The starting design was a 117-residue nanobody, set against the TUDOR domain-containing hypervirulence associated protein from Xylariales.

The target sequence: MPYQDSKVVFLPNSDRPTVRKYPDEPKFRPNDDVYIQSTGTTERRGPYVVLSVNNKRYTLGDANGQPIQNGQAFEEKDLVLKDPFE

The starting nanobody, numbered sequentially along the chain: QVQLQESGGGLVQPGGSLRLSCAASGSIDSFNIMGWYRQAPGKQREPVAISRSSGTTHYAEPVKGRFTISRDNAQNKVYLQMNSLKPEDTAVYYCWLRQRFGGGDSWGQGTQVTVSS

The two are predicted to dock like this:
Amino acid sequence: MPYQDSKVVFLPNSDRPTVRKYPDEPKFRPNDDVYIQSTGTTERRGPYVVLSVNNKRYTLGDANGQPIQNGQAFEEKDLVLKDPFE
Amino acid sequence: QVQLQESGGGLVQPGGSLRLSCAASGSIDSFNIMGWYRQAPGKQREPVAISRSSGTTHYAEPVKGRFTISRDNAQNKVYLQMNSLKPEDTAVYYCWLRQRFGGGDSWGQGTQVTVSS
């Protein structure tokens, strides 16, 4: 059974947990809220919910859970995490 | 549809601890978010901590390092362990649940936490 997801991954040279250190670890998880905002741009679209993650490719959903853009996968570089308290 | 029941509030001395519990019942989707808000007298309700069903947690800045949210997905319960309590933590604490797809937000009736000597 999945154990409580730790938000930390140990660094190869560290005995202390830190935020995501390995490049193959996905930046976002299902049920996260994200905006679509490409690097170097100022416009945000969203927020959308991450429906699924596969190999650092993200399917996003609207407020009804329907995949946006016909289920087109999005890359990490085009997404930013929405602060849940905004 | 969704009903939230809080427990665990009370009166505690500064530096003390309390553990709040909230049980959710009803039709709850797998893409839910549960958490805690609080409202002090004369102030607006503010977020404290949330836990997504995925296990991701978030904390408001005033409580980081002192409060820990956890959840039991099998029973749809969420807990707030409050350590190193301060008088400014005095508030009514509300359990909150958001269903992502068509379900909206649900709120508990609140439980009073009073931190005073």

All three of the binder's CDR loops converged on target N31, through F31, N32, R52, S53 and R100. Both arginines also formed salt bridges with target D33. To one side, binder F31 and F101 rested on a patch around target V49. To the other, binder P47, I50 and H58 met target F85. Every structure and binding change here was a computed prediction, with nothing observed in an experiment.

The first mutant was R52L, in CDR2, where the arginine had bonded to the backbone of target N31 and paired with D33. The substitution was predicted to be neutral. The pose shifted, leucine lay against target N31 and D32, and binder F101 reached target A63. This packing may have offset the lost polar contacts. The starting design remained the running best.

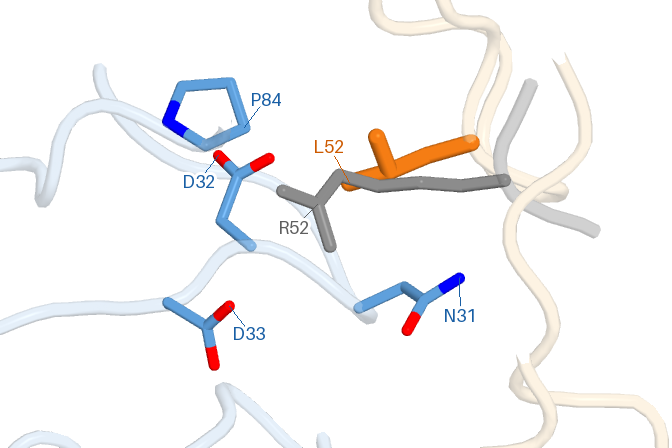
R52L beside target N31, D32 and D33, with the old side chain gray, the new one orange and target residues blue. These views use one predicted model apiece and draw its polar contacts as dashes; only those that persist from model to model count as bonds in the text.

Next came T56S/H58D/F101W. In CDR2, T56 had grazed target R29 and D32, and H58 had rested on P84 and F85. In CDR3, F101 had covered target V49, N64 and G65. The modelled interface improved, and this mutant became the running best. In a shifted pose, S56 still made only light contact, D58 kept the histidine's partners, and W101 added target A63. The larger ring plausibly covered that patch more fully, but the credit belonged to the three substitutions together.

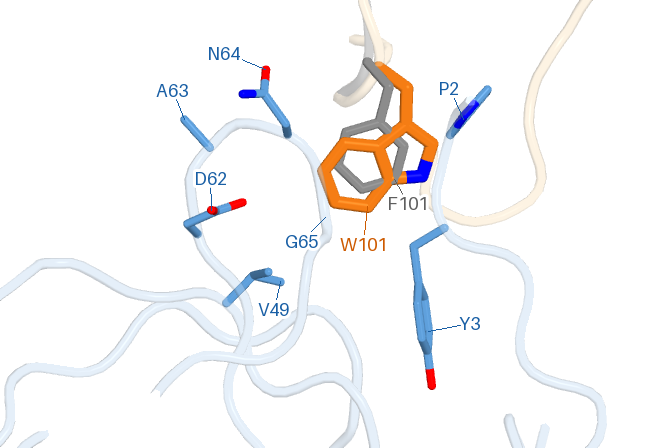
F101W near target V49, A63, N64 and G65, with the old binder laid onto the new pose.

R52Y/S53A/D58K stayed within CDR2. By now R52 paired with target D32 as well as D33, while S53 brushed N31 and D58 lay on P84 and F85. The combination was predicted to be strongly deleterious, and no reliable pose emerged. Removing a positive charge beside aspartates and reversing the charge at 58 could each have contributed.

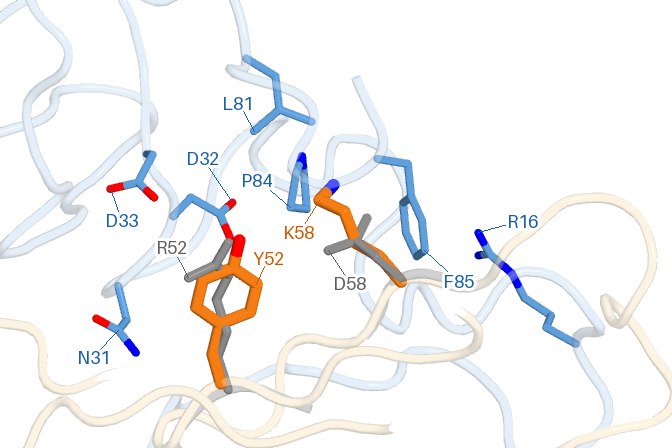
R52Y and D58K among target R16, D32, D33, P84 and F85.

F31Y/N32D/Y59N changed CDR1 and the end of CDR2. Binder F31 had packed against target N31, V49 and L51, binder N32 had made a backbone hydrogen bond to target N31, and Y59 had skimmed target F85. The modelled interface deteriorated sharply. The binder could not be placed with confidence, so the cause stayed open, though extra polarity beside a hydrophobic patch was one candidate.

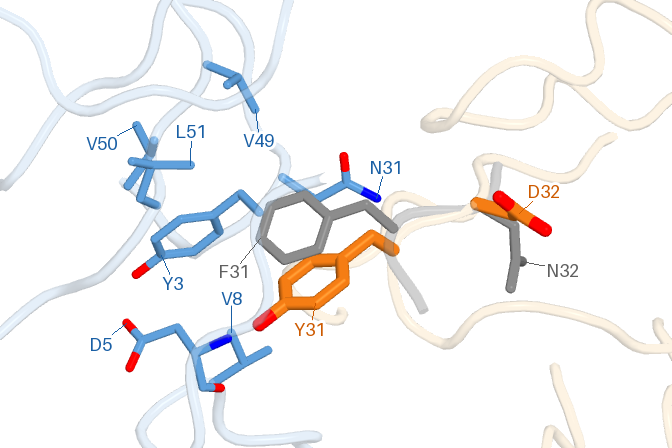
F31Y and N32D near target N31, V49 and L51, laid onto the earlier design's pose.

R52W replaced only the arginine that engaged target N31, D32 and D33. It was predicted to be highly deleterious, again without a dependable pose. Since leucine had been tolerated in the starting design, lost charge was probably not the whole explanation. A broad, rigid ring may simply not have fitted this polar site.

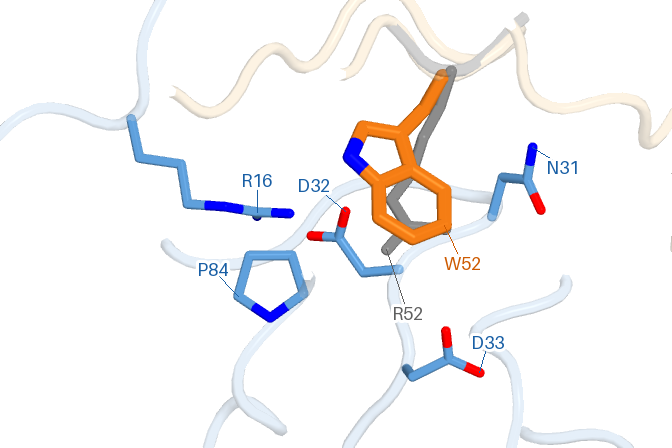
R52W near target N31, D32 and D33, laid onto the earlier design's pose.

In F31L/G55P/S56R, the phenylalanine had touched target N31, V49 and L51, while the two CDR2 residues had made only glancing contacts, G55 with target P12 and S56 with R29, P30 and D32. The predicted effect was neutral, and the running best stood. As the pose moved, R56 paired with target D32, bonded to the backbone of K27 and packed on L81, but also approached the positive R29. P55 grazed target R29. Binder L31 held target N31 but lost V49 and L51, and binder N32 and R52 gave up contacts too. Gains and losses apparently cancelled.

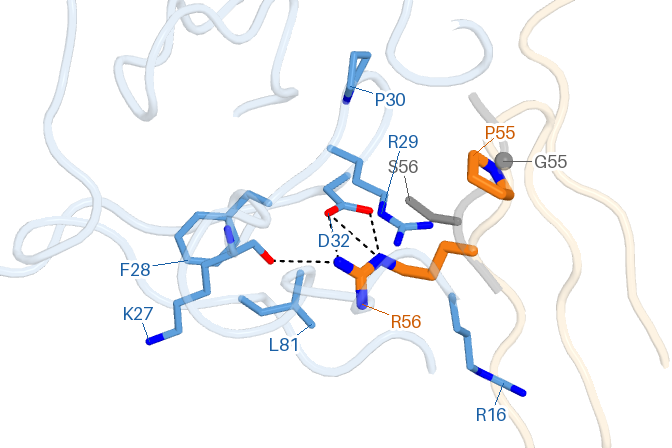
S56R and G55P near target K27, R29, D32 and L81.

T57L altered a CDR2 residue with no consistent target contact. This substitution was predicted to be beneficial and was carried forward. Leucine packed against target N13 and S14, and its backbone hydrogen-bonded to that of S14, although binder R52 let go of target D32. The longer nonpolar side chain seemed to bring a further target loop into the interface.

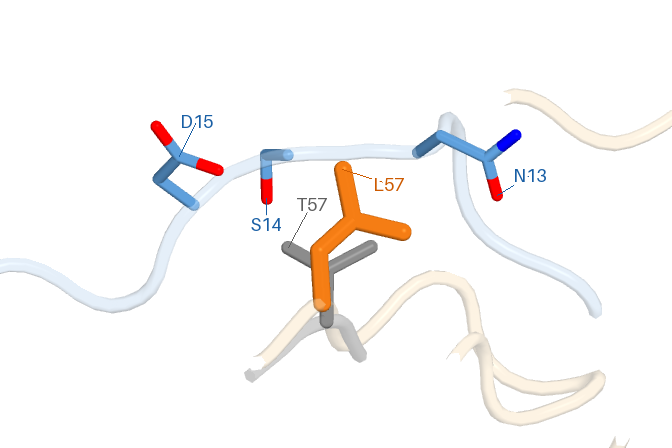
T57L beside target N13, S14 and D15.

S30R/F31I/N32Y rewrote part of CDR1. S30 had brushed target F10, binder F31 had nestled among target Y3, V8, N31, V49 and L51, and binder N32 had kept its backbone bond to target N31. The modelled interface deteriorated severely, leaving no trustworthy pose. Losing the well-surrounded ring while enlarging both neighbours may have disrupted the loop's fit.

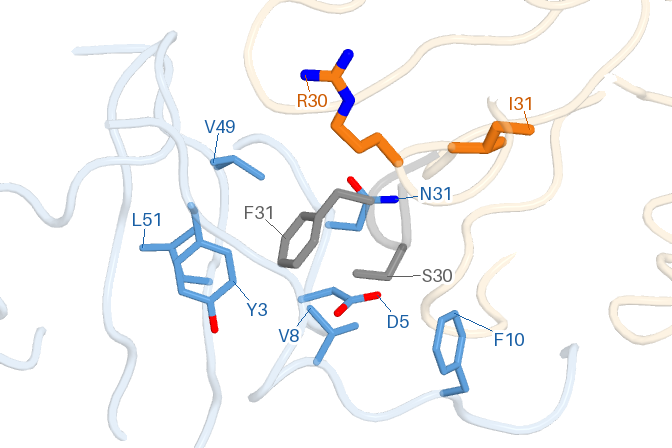
F31I and S30R near target Y3, V8, F10 and V49, laid onto the earlier design's pose.

R52S shortened the residue that held target N31 and D33 and sat near the like-charged R16. The prediction was deleterious. Serine scarcely reached target N31, and the pose shifted. Binder S54 gained a backbone bond to target R29, but S53 lost its bond to target N31, and L57 lost S14. Position 52 appeared to need enough length to pack, as arginine and leucine had, without tryptophan's bulk.

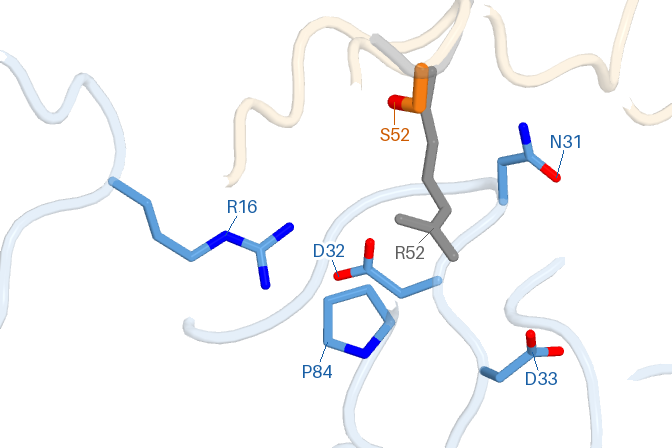
R52S near target R16, N31, D32 and D33.

I50V/S53G/G55P trimmed two CDR2 side chains and added a proline. I50 had packed on target F85, S53 had hydrogen-bonded to N31, and G55 had shared a backbone bond with S14. The modelled interface improved, giving a new running best. In the shifted pose, V50 kept target F85 and P55 lay against R29. Yet G53 had no steady partner, binder S54 left target P30, and L57 lost its backbone bond. The contacts alone did not explain the gain. Glycine's freedom and proline's rigidity may together have favored a better loop shape.

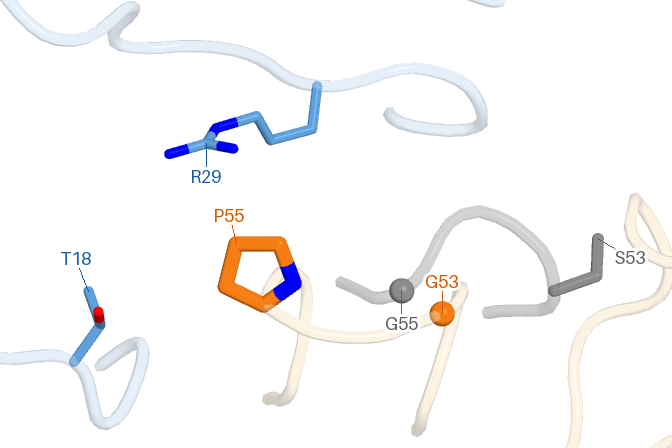
G55P and S53G near target T18 and R29, with the old binder laid onto the new pose.

V50I/P55G/R98L combined two reversions with a CDR3 change. V50 had touched target F85, P55 had rested on R29, and R98 had lightly met E86. This mutant was predicted to be deleterious. The pose moved, with I50 still on target F85, G55 making a backbone bond to R29, and L98 without a steady partner. A looser CDR2, or the loss of a positive charge near target E86, could have been responsible.

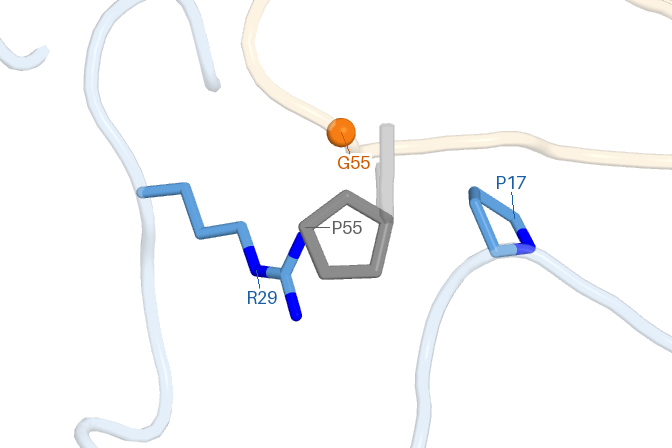
P55G near target P17 and R29, with the old binder laid onto the new pose.

V50I was then tried alone, on the valine facing target F85. It was predicted to be neutral, and valine was retained. Isoleucine made the same contact, suggesting that either branched hydrophobic residue served, and that the previous loss arose at 55, 98 or both.

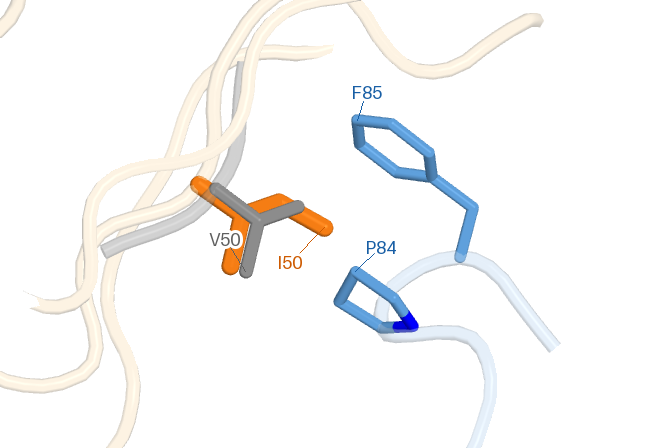
V50I beside target P84 and F85.

In G53N/P55G/Q99N, only the proline had had a steady partner, target R29. The modelled interface deteriorated greatly, and no confident placement was found. Changing both the glycine and the proline might have reshaped CDR2, though a role for Q99N in CDR3 could not be excluded.

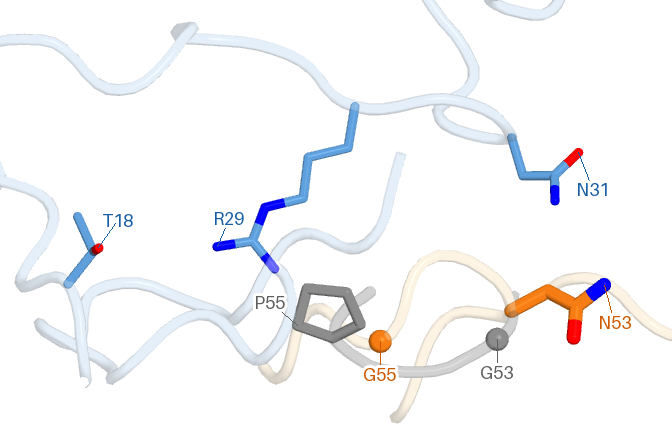
P55G and G53N near target T18, R29 and N31.

S56T/R98S/W101F changed a serine now hydrogen-bonded to target D32, the arginine grazing E86, and the tryptophan covering V49 and A63 through G65. The set was predicted to be strongly deleterious. With the pose shifted, T56 only brushed target D32, S98 had no stable contact, and F101 missed A63. Several small losses probably added up.

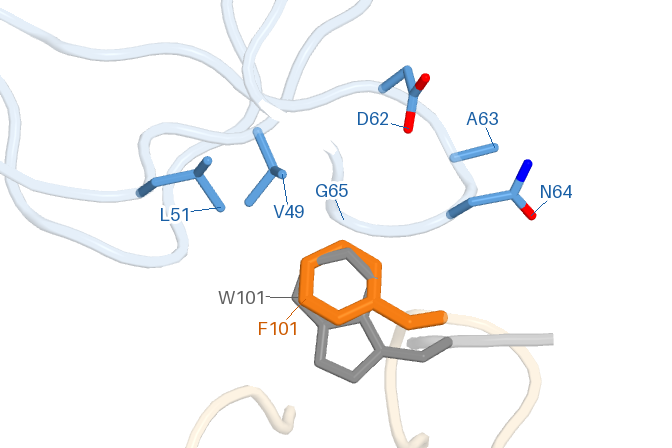
W101F near target V49, A63, N64 and G65.

F31L/V50I/S56K replaced binder residues that touched target N31 and V49, F85, and D32, respectively. Here the modelled interface deteriorated steeply. The pose shifted, K56 formed a salt bridge with target D32, I50 stayed on F85, and binder L31 kept target N31 but lost V49. F31L had earlier been neutral in a mutant with the more widely connected R56, so perhaps lysine compensated less well, though the background also differed.

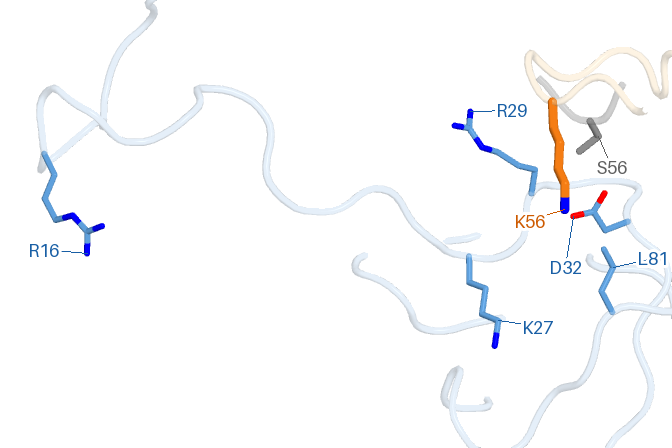
S56K among target R16, K27, R29 and D32.

G53N by itself gave a side chain to a position with no steady target contact. It was predicted to be deleterious. Asparagine made only a faint contact with target N31, so the cost more likely lay in loop geometry, since glycine permits backbone angles that other residues adopt less easily.

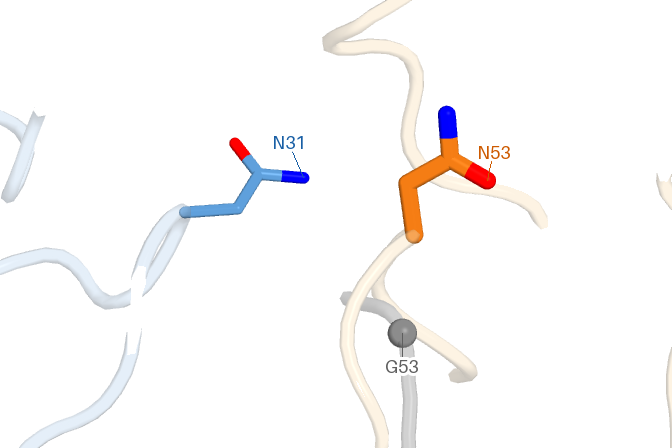
G53N beside target N31.

P55G/S56T/R98L altered the proline on target R29, the serine bonded to D32 and the arginine near E86. The outcome was predicted to be severely deleterious. Even so, G55 bonded to the backbone of target P30, T56 bonded to D32 through both backbone and side chain, and binder W101 gained target L51. L98 had no steady partner. These contacts did not account for the decline, a reminder that extra hydrogen bonds need not mean a better interface.

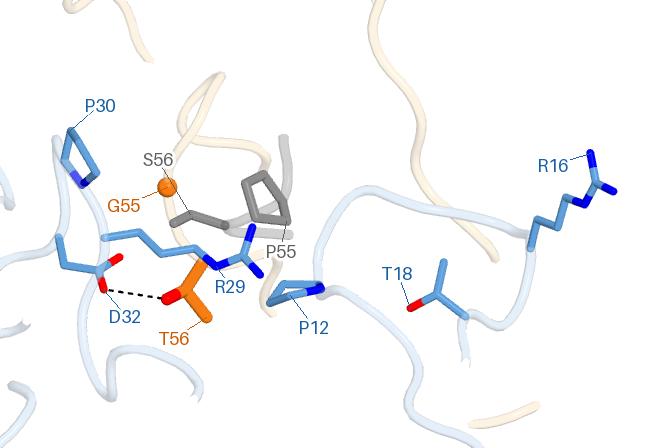
S56T and P55G near target R29, P30 and D32.

D58H restored the original histidine. In the running best, the aspartate had hydrogen-bonded to target S14, formed a salt bridge with R16 and packed on P84 and F85. The modelled interface deteriorated dramatically. Histidine turned to target D32, L81 and P84, the pose shifted, and binder W101 lost target V49. A negative charge facing target R16 had apparently become an anchor for the whole arrangement.

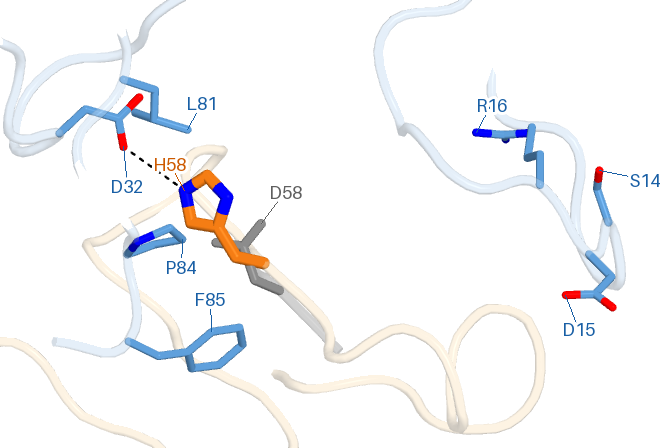
D58H among target S14, R16, D32, P84 and F85.

The best design overall therefore carried I50V/S53G/G55P/T56S/T57L/H58D/F101W. It was predicted to be much better than the start, with moderate confidence in its modelled interface.

Its sequence: QVQLQESGGGLVQPGGSLRLSCAASGSIDSFNIMGWYRQAPGKQREPVAVSRGSPSLDYAEPVKGRFTISRDNAQNKVYLQMNSLKPEDTAVYYCWLRQRWGGGDSWGQGTQVTVSS

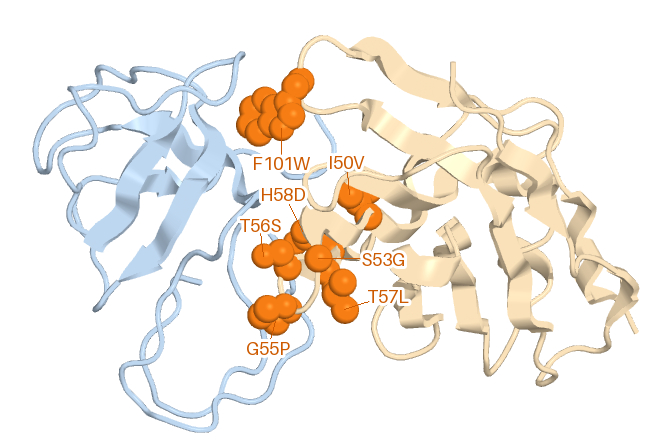
The final complex, with the target pale blue, the binder pale orange and side chains that differ from the start as orange spheres.

So what did this target want? The predictions favored an aspartate at binder position 58, facing target S14 and R16, with framework K64 pairing with target D15 nearby. At the centre, binder R52 and R100 held target N31 and D33, although R100 was never varied and leucine could replace R52 in the starting design. On the flanks, the favored design placed binder F31 and W101 over target V49, and binder P47 with a valine or isoleucine at 50 against target F85.

Within CDR2, the predictions favored glycine at 53 and leucine at 57, though the leucine's contacts did not persist in the final model. Proline at 55 against target R29, serine at 56 against target D32, and the binder's F31, R98 and W101 were supported only by combined substitutions. The clearest things to avoid were tryptophan or serine at 52, asparagine at 53 and histidine in place of the aspartate at 58. Changing several CDR1 residues at once also fared badly in the predictions.